A nanobody against a bacterial transcriptional regulator

The surface covered by this nanobody centred on a loop of the target, a bacterial transcriptional regulator, with helices and strands on its flanks.

Target sequence: MQLLDQNAVATFLTAIGDPIRLQILFVLRGARLNVGEVAAQFKLSRPAISHHLKVLKDAGIVKSEKVGQEVFYWVDKPYIVGELRTLADIPESYIKSDDR

Starting nanobody: QVQLVESGGGLVQAGGSLRLSCAASGLTVSDYPIGWFRQAPGKEREFVAAINWNGLELYADSVKGRFTISRDNSKNTQYLQMNSLKPEDTAVYYCAASREYITSRAEEYDYWGQGTQVTVSS

Predicted complex (target, then binder):
Amino acid sequence: MQLLDQNAVATFLTAIGDPIRLQILFVLRGARLNVGEVAAQFKLSRPAISHHLKVLKDAGIVKSEKVGQEVFYWVDKPYIVGELRTLADIPESYIKSDDR
Amino acid sequence: QVQLVESGGGLVQAGGSLRLSCAASGLTVSDYPIGWFRQAPGKEREFVAAINWNGLELYADSVKGRFTISRDNSKNTQYLQMNSLKPEDTAVYYCAASREYITSRAEEYDYWGQGTQVTVSS
Repeated sequence: MQLLDQNAVATFLTAIGDPIRLQILFVLRGARLNVGEVAAQFKLSRPAISHHLKVLKDAGIVKSEKVGQEVFYWVDKPYIVGELRTLADIPESYIKSDDR
Repeated sequence: QVQLVESGGGLVQAGGSLRLSCAASGLTVSDYPIGWFRQAPGKEREFVAAINWNGLELYADSVKGRFTISRDNSKNTQYLQMNSLKPEDTAVYYCAASREYITSRAEEYDYWGQGTQVTVSS
């Protein structure tokens, strides 16, 4: 059975389809950072980084936790791997969907 | 058993430099996120700098451009080079190691050293 939450897949693809957001994911792969700390890695404004992080969070790609006045972000690695596996399985199911 | 031992603290005049060392045993400094925190009398422990296994460096705004973190893998030791020191940098400095990632949050670090005193006189 193919699980078809096409809205979630479209949201995921839109979220990773931006070069800045991919670079943010690369930075976050070994870190839990607040918005200012992420922004410092890119020479981008805090509002710009906050927008990118919200897109990633809304897509389920990053998690967050509020600690005092700061919000810390990190990558949900199992979720990303799961979504990529699901996407890969769609073309494979067409191939394996054979003649019977 | 993991141990972290800080050294290199002392008294220095404002504008001077110190290099702190964090010698590790029971873990490899190139494989673990290592951070530095400091605590001045009557204040909360605050983040200073960290470096993770992939070389990402993180600095508190108050030390950017003045402090540099580095490693010597042959001695299993991490260093914090502190330049242009100010009286406000006076504190006990701690190194800490995390199992997974760097962060400015002290609560996420699993192993801590005993601390080394840095005093910057005006």

Residues are numbered sequentially along each chain, without an antibody numbering scheme. At the start, the binder's CDR3 loop lay along target Gly30 to Arg32 and reached Glu37, Glu65, Val67 and Phe72, while CDR2 covered the patch from target Val27 to Gln41. Every swap was made in the binder, on the parent, meaning the best design so far. However believable they seem, all structures and binding effects here were computed rather than measured.

The first swap, L58N, made predicted binding weaker. Leu58 had rested against target Leu33 and Glu37, and with asparagine the binder could not be placed reliably. A polar amide was probably a poor substitute for a hydrocarbon side chain here.

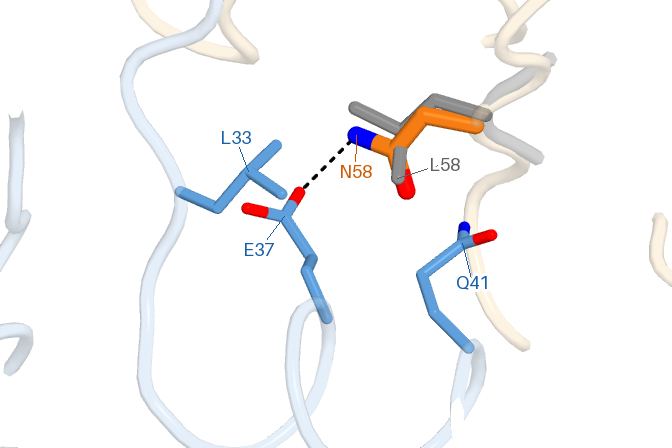
L58N is shown near target Leu33, Glu37 and Gln41, with the old side chain gray, the new one orange and target residues blue. Dashes in these pictures mark polar contacts in a single prediction; the description keeps to bonds found in a majority of the models.

With I102L, computed binding went up, and this design became the parent. Both residues hydrogen-bonded backbone to backbone with target Gly30 and Arg32 and leaned on Ala31, so the contacts did not explain the gain.

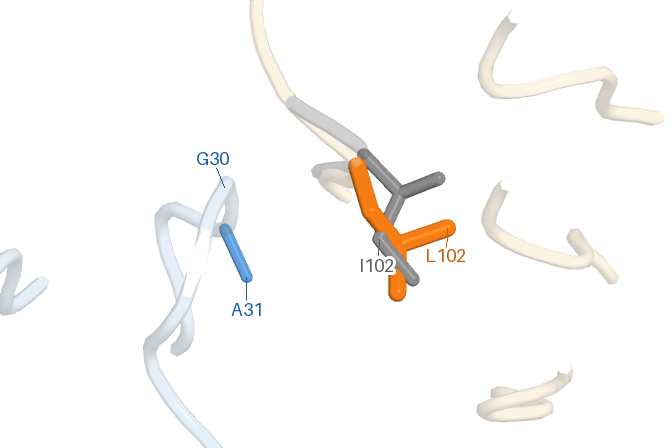
I102L is shown beside target Gly30 and Ala31.

N52Y, T103N and E108I together scored far below the parent. Binder Asn52 had hydrogen-bonded to the backbone of target Arg29 and Gly30, Thr103 to that of Arg32, and Glu108 had formed a salt bridge with Arg32. The new design found no dependable binding position, and no single swap could be blamed.

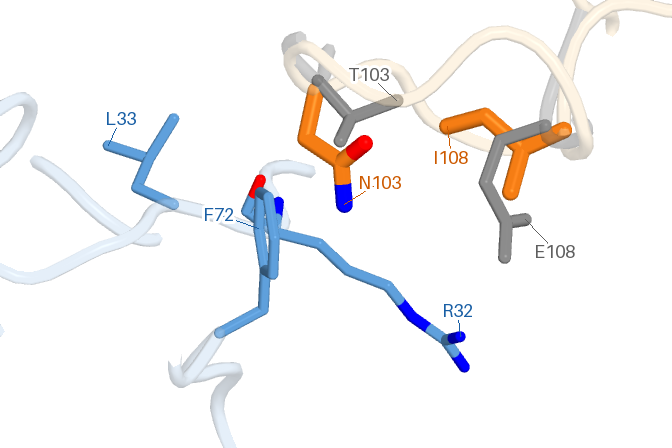
T103N and E108I are overlaid on the parent's pose by target Arg32, Leu33 and Phe72.

E100G, T103L and R105K left the binder much less likely to bind, by the model, and its placement uncertain. Glu100 had only grazed target Gly30, but Thr103 had nestled against Arg32, and Arg105 had paired with Glu65 while covering Val67 and Phe72. Crowding by Leu103 was one possible cause.

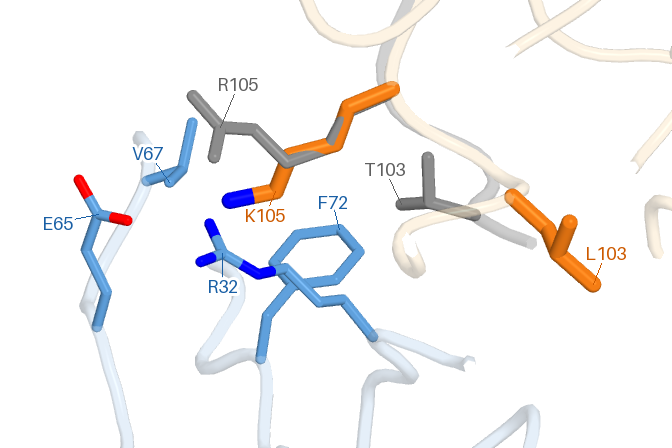
R105K and T103L are overlaid on the parent's pose near target Arg32, Glu65, Val67 and Phe72.

S104Y sent computed binding sharply down. The serine's hydrogen bond to target Glu37 gave way to a ring lying against Leu33 and Glu37. Binder Tyr101 reached target Trp74, but binder Glu57 lost its backbone bond to Gln41, and Leu58 and Thr103 lost packing contacts. The bulky ring seemed to have nudged the interface apart.

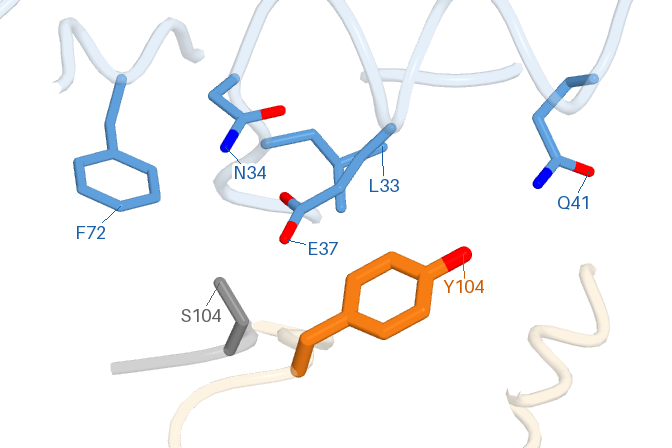
S104Y is shown among target Leu33, Asn34, Glu37, Gln41 and Phe72.

N52S, W53S and Y101F scored about level with the parent, which was kept. Neither serine touched the target consistently, so Asn52's hydrogen bonds and Trp53's faint contact with target Arg29 were gone. Phe101 covered target Gly30 to Arg32 as tyrosine had. The lost contacts appeared dispensable in this combination.

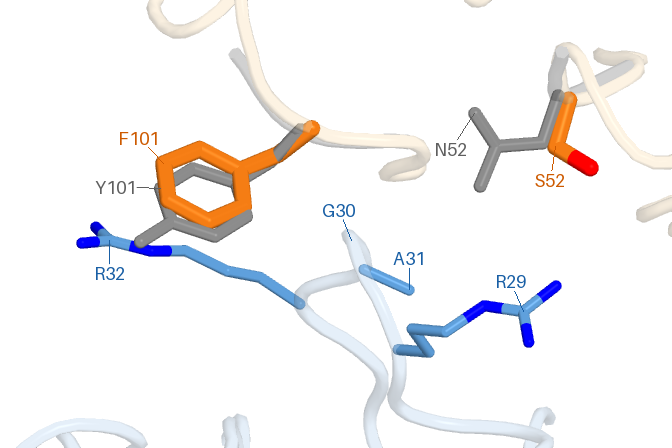
Y101F and N52S are shown along target Arg29 to Arg32.

T103S made predicted binding stronger and was carried forward. Serine only brushed target Arg32 and Phe72, giving up threonine's packing and hydrogen bond to Arg32. However, binder Trp53 now lay against target Arg29, and Tyr101 reached Trp74. Removing a methyl group may have let the loops settle more closely.

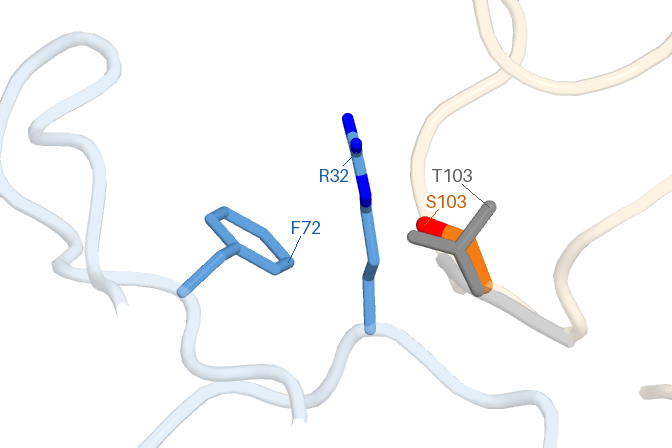
T103S is shown between target Arg32 and Phe72.

After E108L, computed binding was essentially unchanged, and the parent stayed. Nonpolar contact with target Arg32 replaced the salt bridge, while binder Ser103 gained packing against that arginine and a hydrogen bond to its backbone. These gains may have offset the lost charge pair.

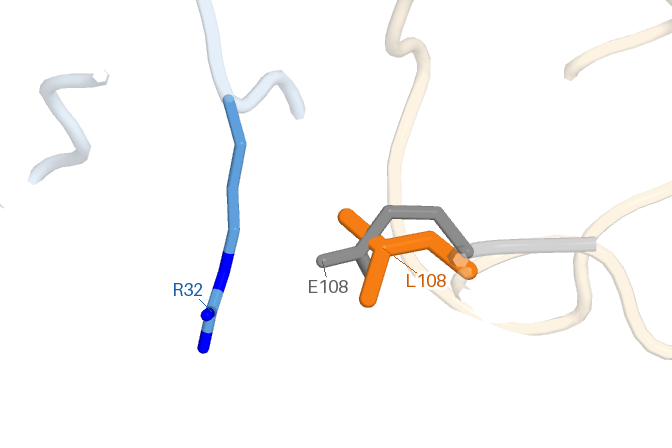
E108L is shown next to target Arg32.

Y101D also scored about the same as the parent and was not kept. Aspartate still covered target Gly30 to Arg32, and it traded the Trp74 contact for a salt bridge with Arg32. An aromatic ring was apparently not essential here.

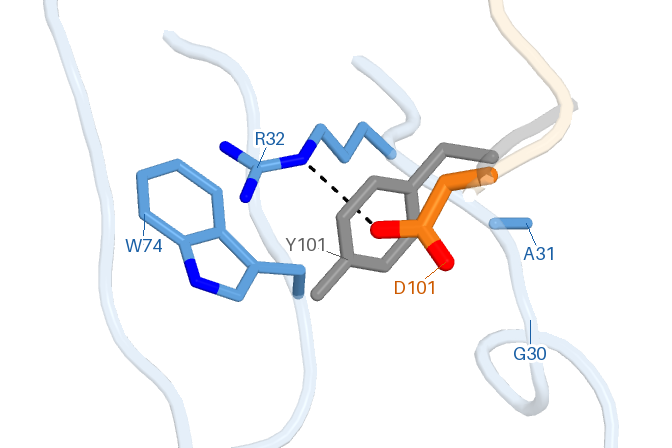
Y101D is shown with target Gly30, Ala31, Arg32 and Trp74.

For L56S, L58Y and Y101R, predicted binding was far weaker, with no trustworthy arrangement of the complex. The swaps removed the leucine on target Val27 and Gln41, enlarged the residue on Leu33 and Glu37, and brought positive charge toward Arg32. Any of these could have hurt.

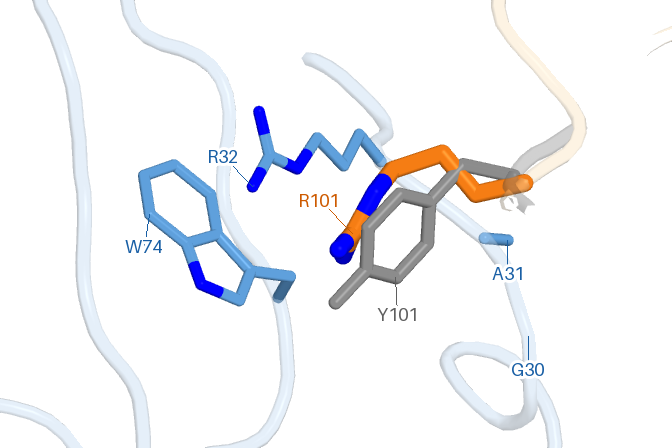
Y101R is overlaid on the parent's pose by target Gly30, Ala31, Arg32 and Trp74.

Y101G scored below the parent. Where tyrosine had spanned target Gly30 to Arg32 and Trp74, glycine merely skimmed Gly30. Since phenylalanine and aspartate had been tolerated, the position seemed to need a side chain covering the target loop. Glycine may also have made CDR3 floppier.

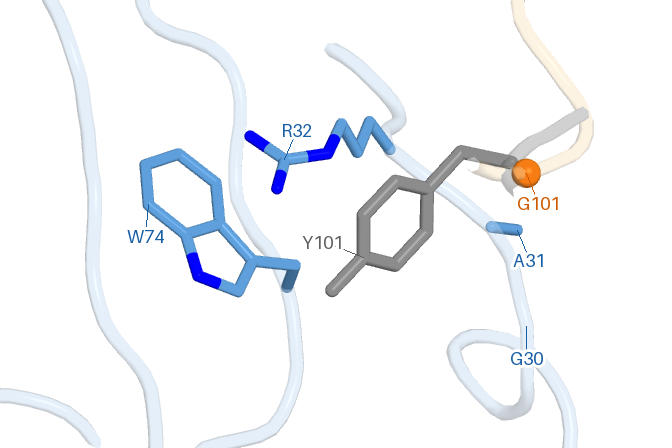
Y101G is shown opposite target Gly30, Ala31, Arg32 and Trp74.

With L56D, Y101E and L102H, computed binding fell steeply, and the model could not settle on a placement. Asp56 put a charge where leucine had met target Val27, and His102 a polar ring where leucine had met Ala31. These were likelier suspects than Glu101, given the tolerance for aspartate there, though none was tested alone.

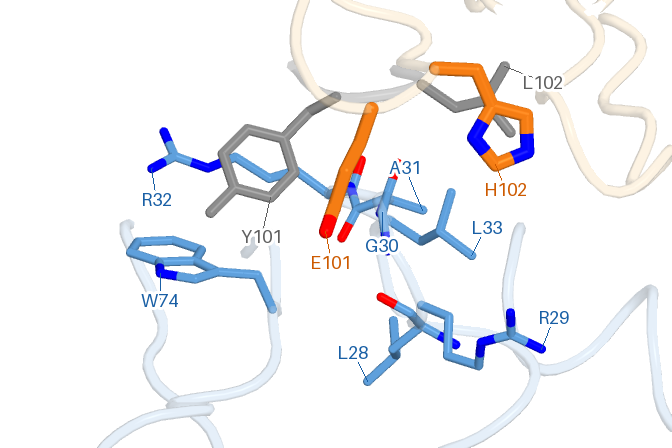
Y101E and L102H are overlaid on the parent's pose near target Leu28 to Leu33 and Trp74.

N52W was less likely to bind than the parent, by the model. Tryptophan kept the hydrogen bond to the backbone of target Arg29 but only pressed against Gly30, while binder Ser103 gained a bond to the Arg32 backbone. Because Ser52 had been tolerated without such bonds, bulk was the likelier problem.

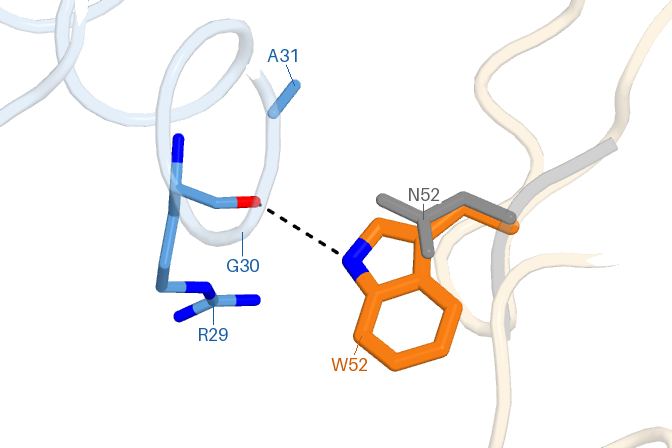
N52W is shown beside target Arg29, Gly30 and Ala31.

S103K made predicted binding much weaker. Serine had sat lightly between target Arg32 and Phe72, whereas the lysine design had no reliable pose. A long, positive side chain probably suited neither the space nor the neighbouring arginine.

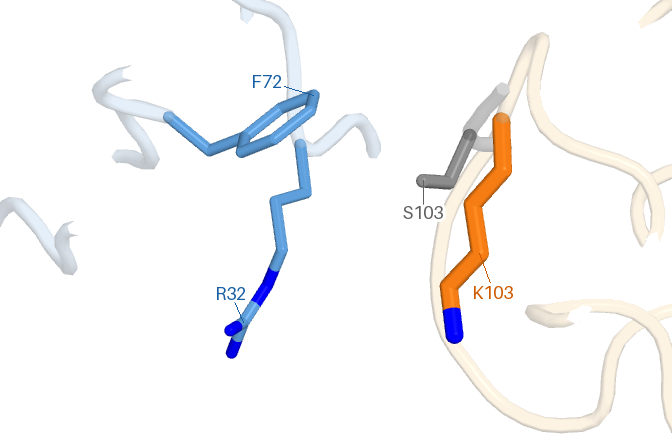
S103K is shown near target Arg32 and Phe72.

I34M, in CDR1, left computed binding about where it was, and the parent was retained. Neither side chain made lasting contact with the target.

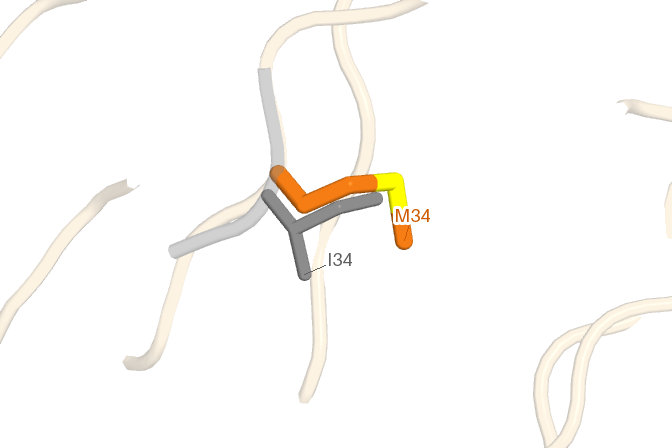
I34M is shown with no target residue close enough to draw.

Y101F, L102I and S103T scored below the parent. Ile102 kept the same contacts, Thr103 regained its hold on target Arg32, and binder Asp61 formed a salt bridge with target Arg46. Yet Phe101 missed target Trp74, and binder Trp53 left Arg29. The result was consistent with undoing both earlier gains, although the swaps were not separated.

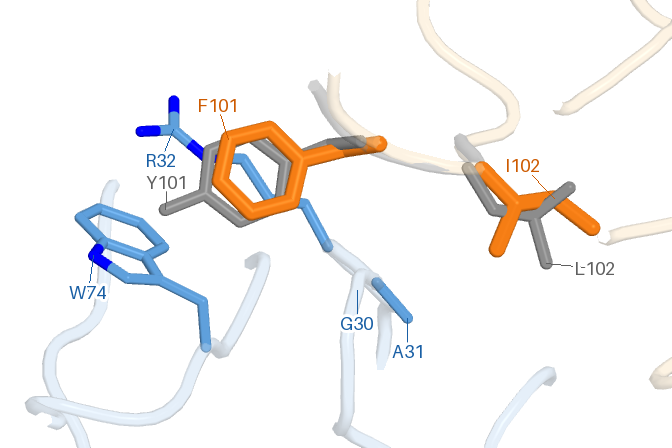
Y101F and L102I are shown with target Gly30, Ala31, Arg32 and Trp74.

L58V, L102M and R105L raised computed binding, giving a new parent. Val58 touched target Glu37 but no longer Leu33, and Met102 preserved the backbone bonds and Ala31 contact. Leu105 still covered target Val67 and Phe72, without arginine's positive charge beside target Arg32, and binder Ser103 now bonded to and rested against Arg32. Relief of charge repulsion was a plausible reason, but the credit belonged to the set.

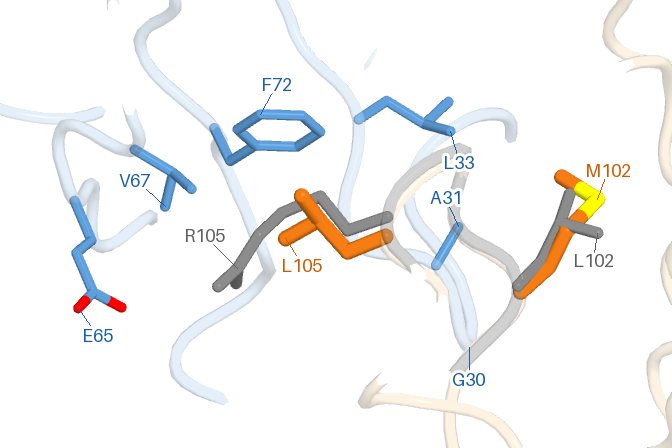
L102M and R105L are shown among target Gly30, Ala31, Leu33, Glu65, Val67 and Phe72.

That design was the best overall. It differed from the start by L58V, I102M, T103S and R105L, and had far stronger predicted binding and a confidently modelled interface.

Final nanobody: QVQLVESGGGLVQAGGSLRLSCAASGLTVSDYPIGWFRQAPGKEREFVAAINWNGLEVYADSVKGRFTISRDNSKNTQYLQMNSLKPEDTAVYYCAASREYMSSLAEEYDYWGQGTQVTVSS

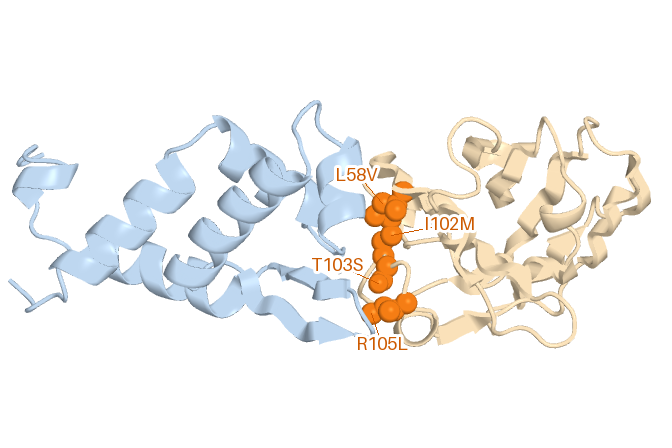
The final complex is shown with the target pale blue, the binder pale orange and the changed side chains as orange spheres.

For this target, the predictions favored a CDR3 laid along Gly30 to Arg32, anchored by the backbone of binder residue 102, with leucine or methionine there. Binder position 101 needed a side chain covering that loop, aromatic or aspartate. Small serines suited 103, beside target Arg32, and 104, bonding to Glu37. Leucine at 105 fitted the nonpolar Val67 and Phe72 patch in the best design, while 108 accepted glutamate or leucine against Arg32.

In CDR2, the better-scoring designs kept a modest side chain at 52 and aliphatic ones at 56 and 58, facing target Val27, Gln41 and Glu37. The clearest things to avoid, by the model, were large rings at binder positions 52 and 104, asparagine at 58, glycine at 101 and lysine at 103.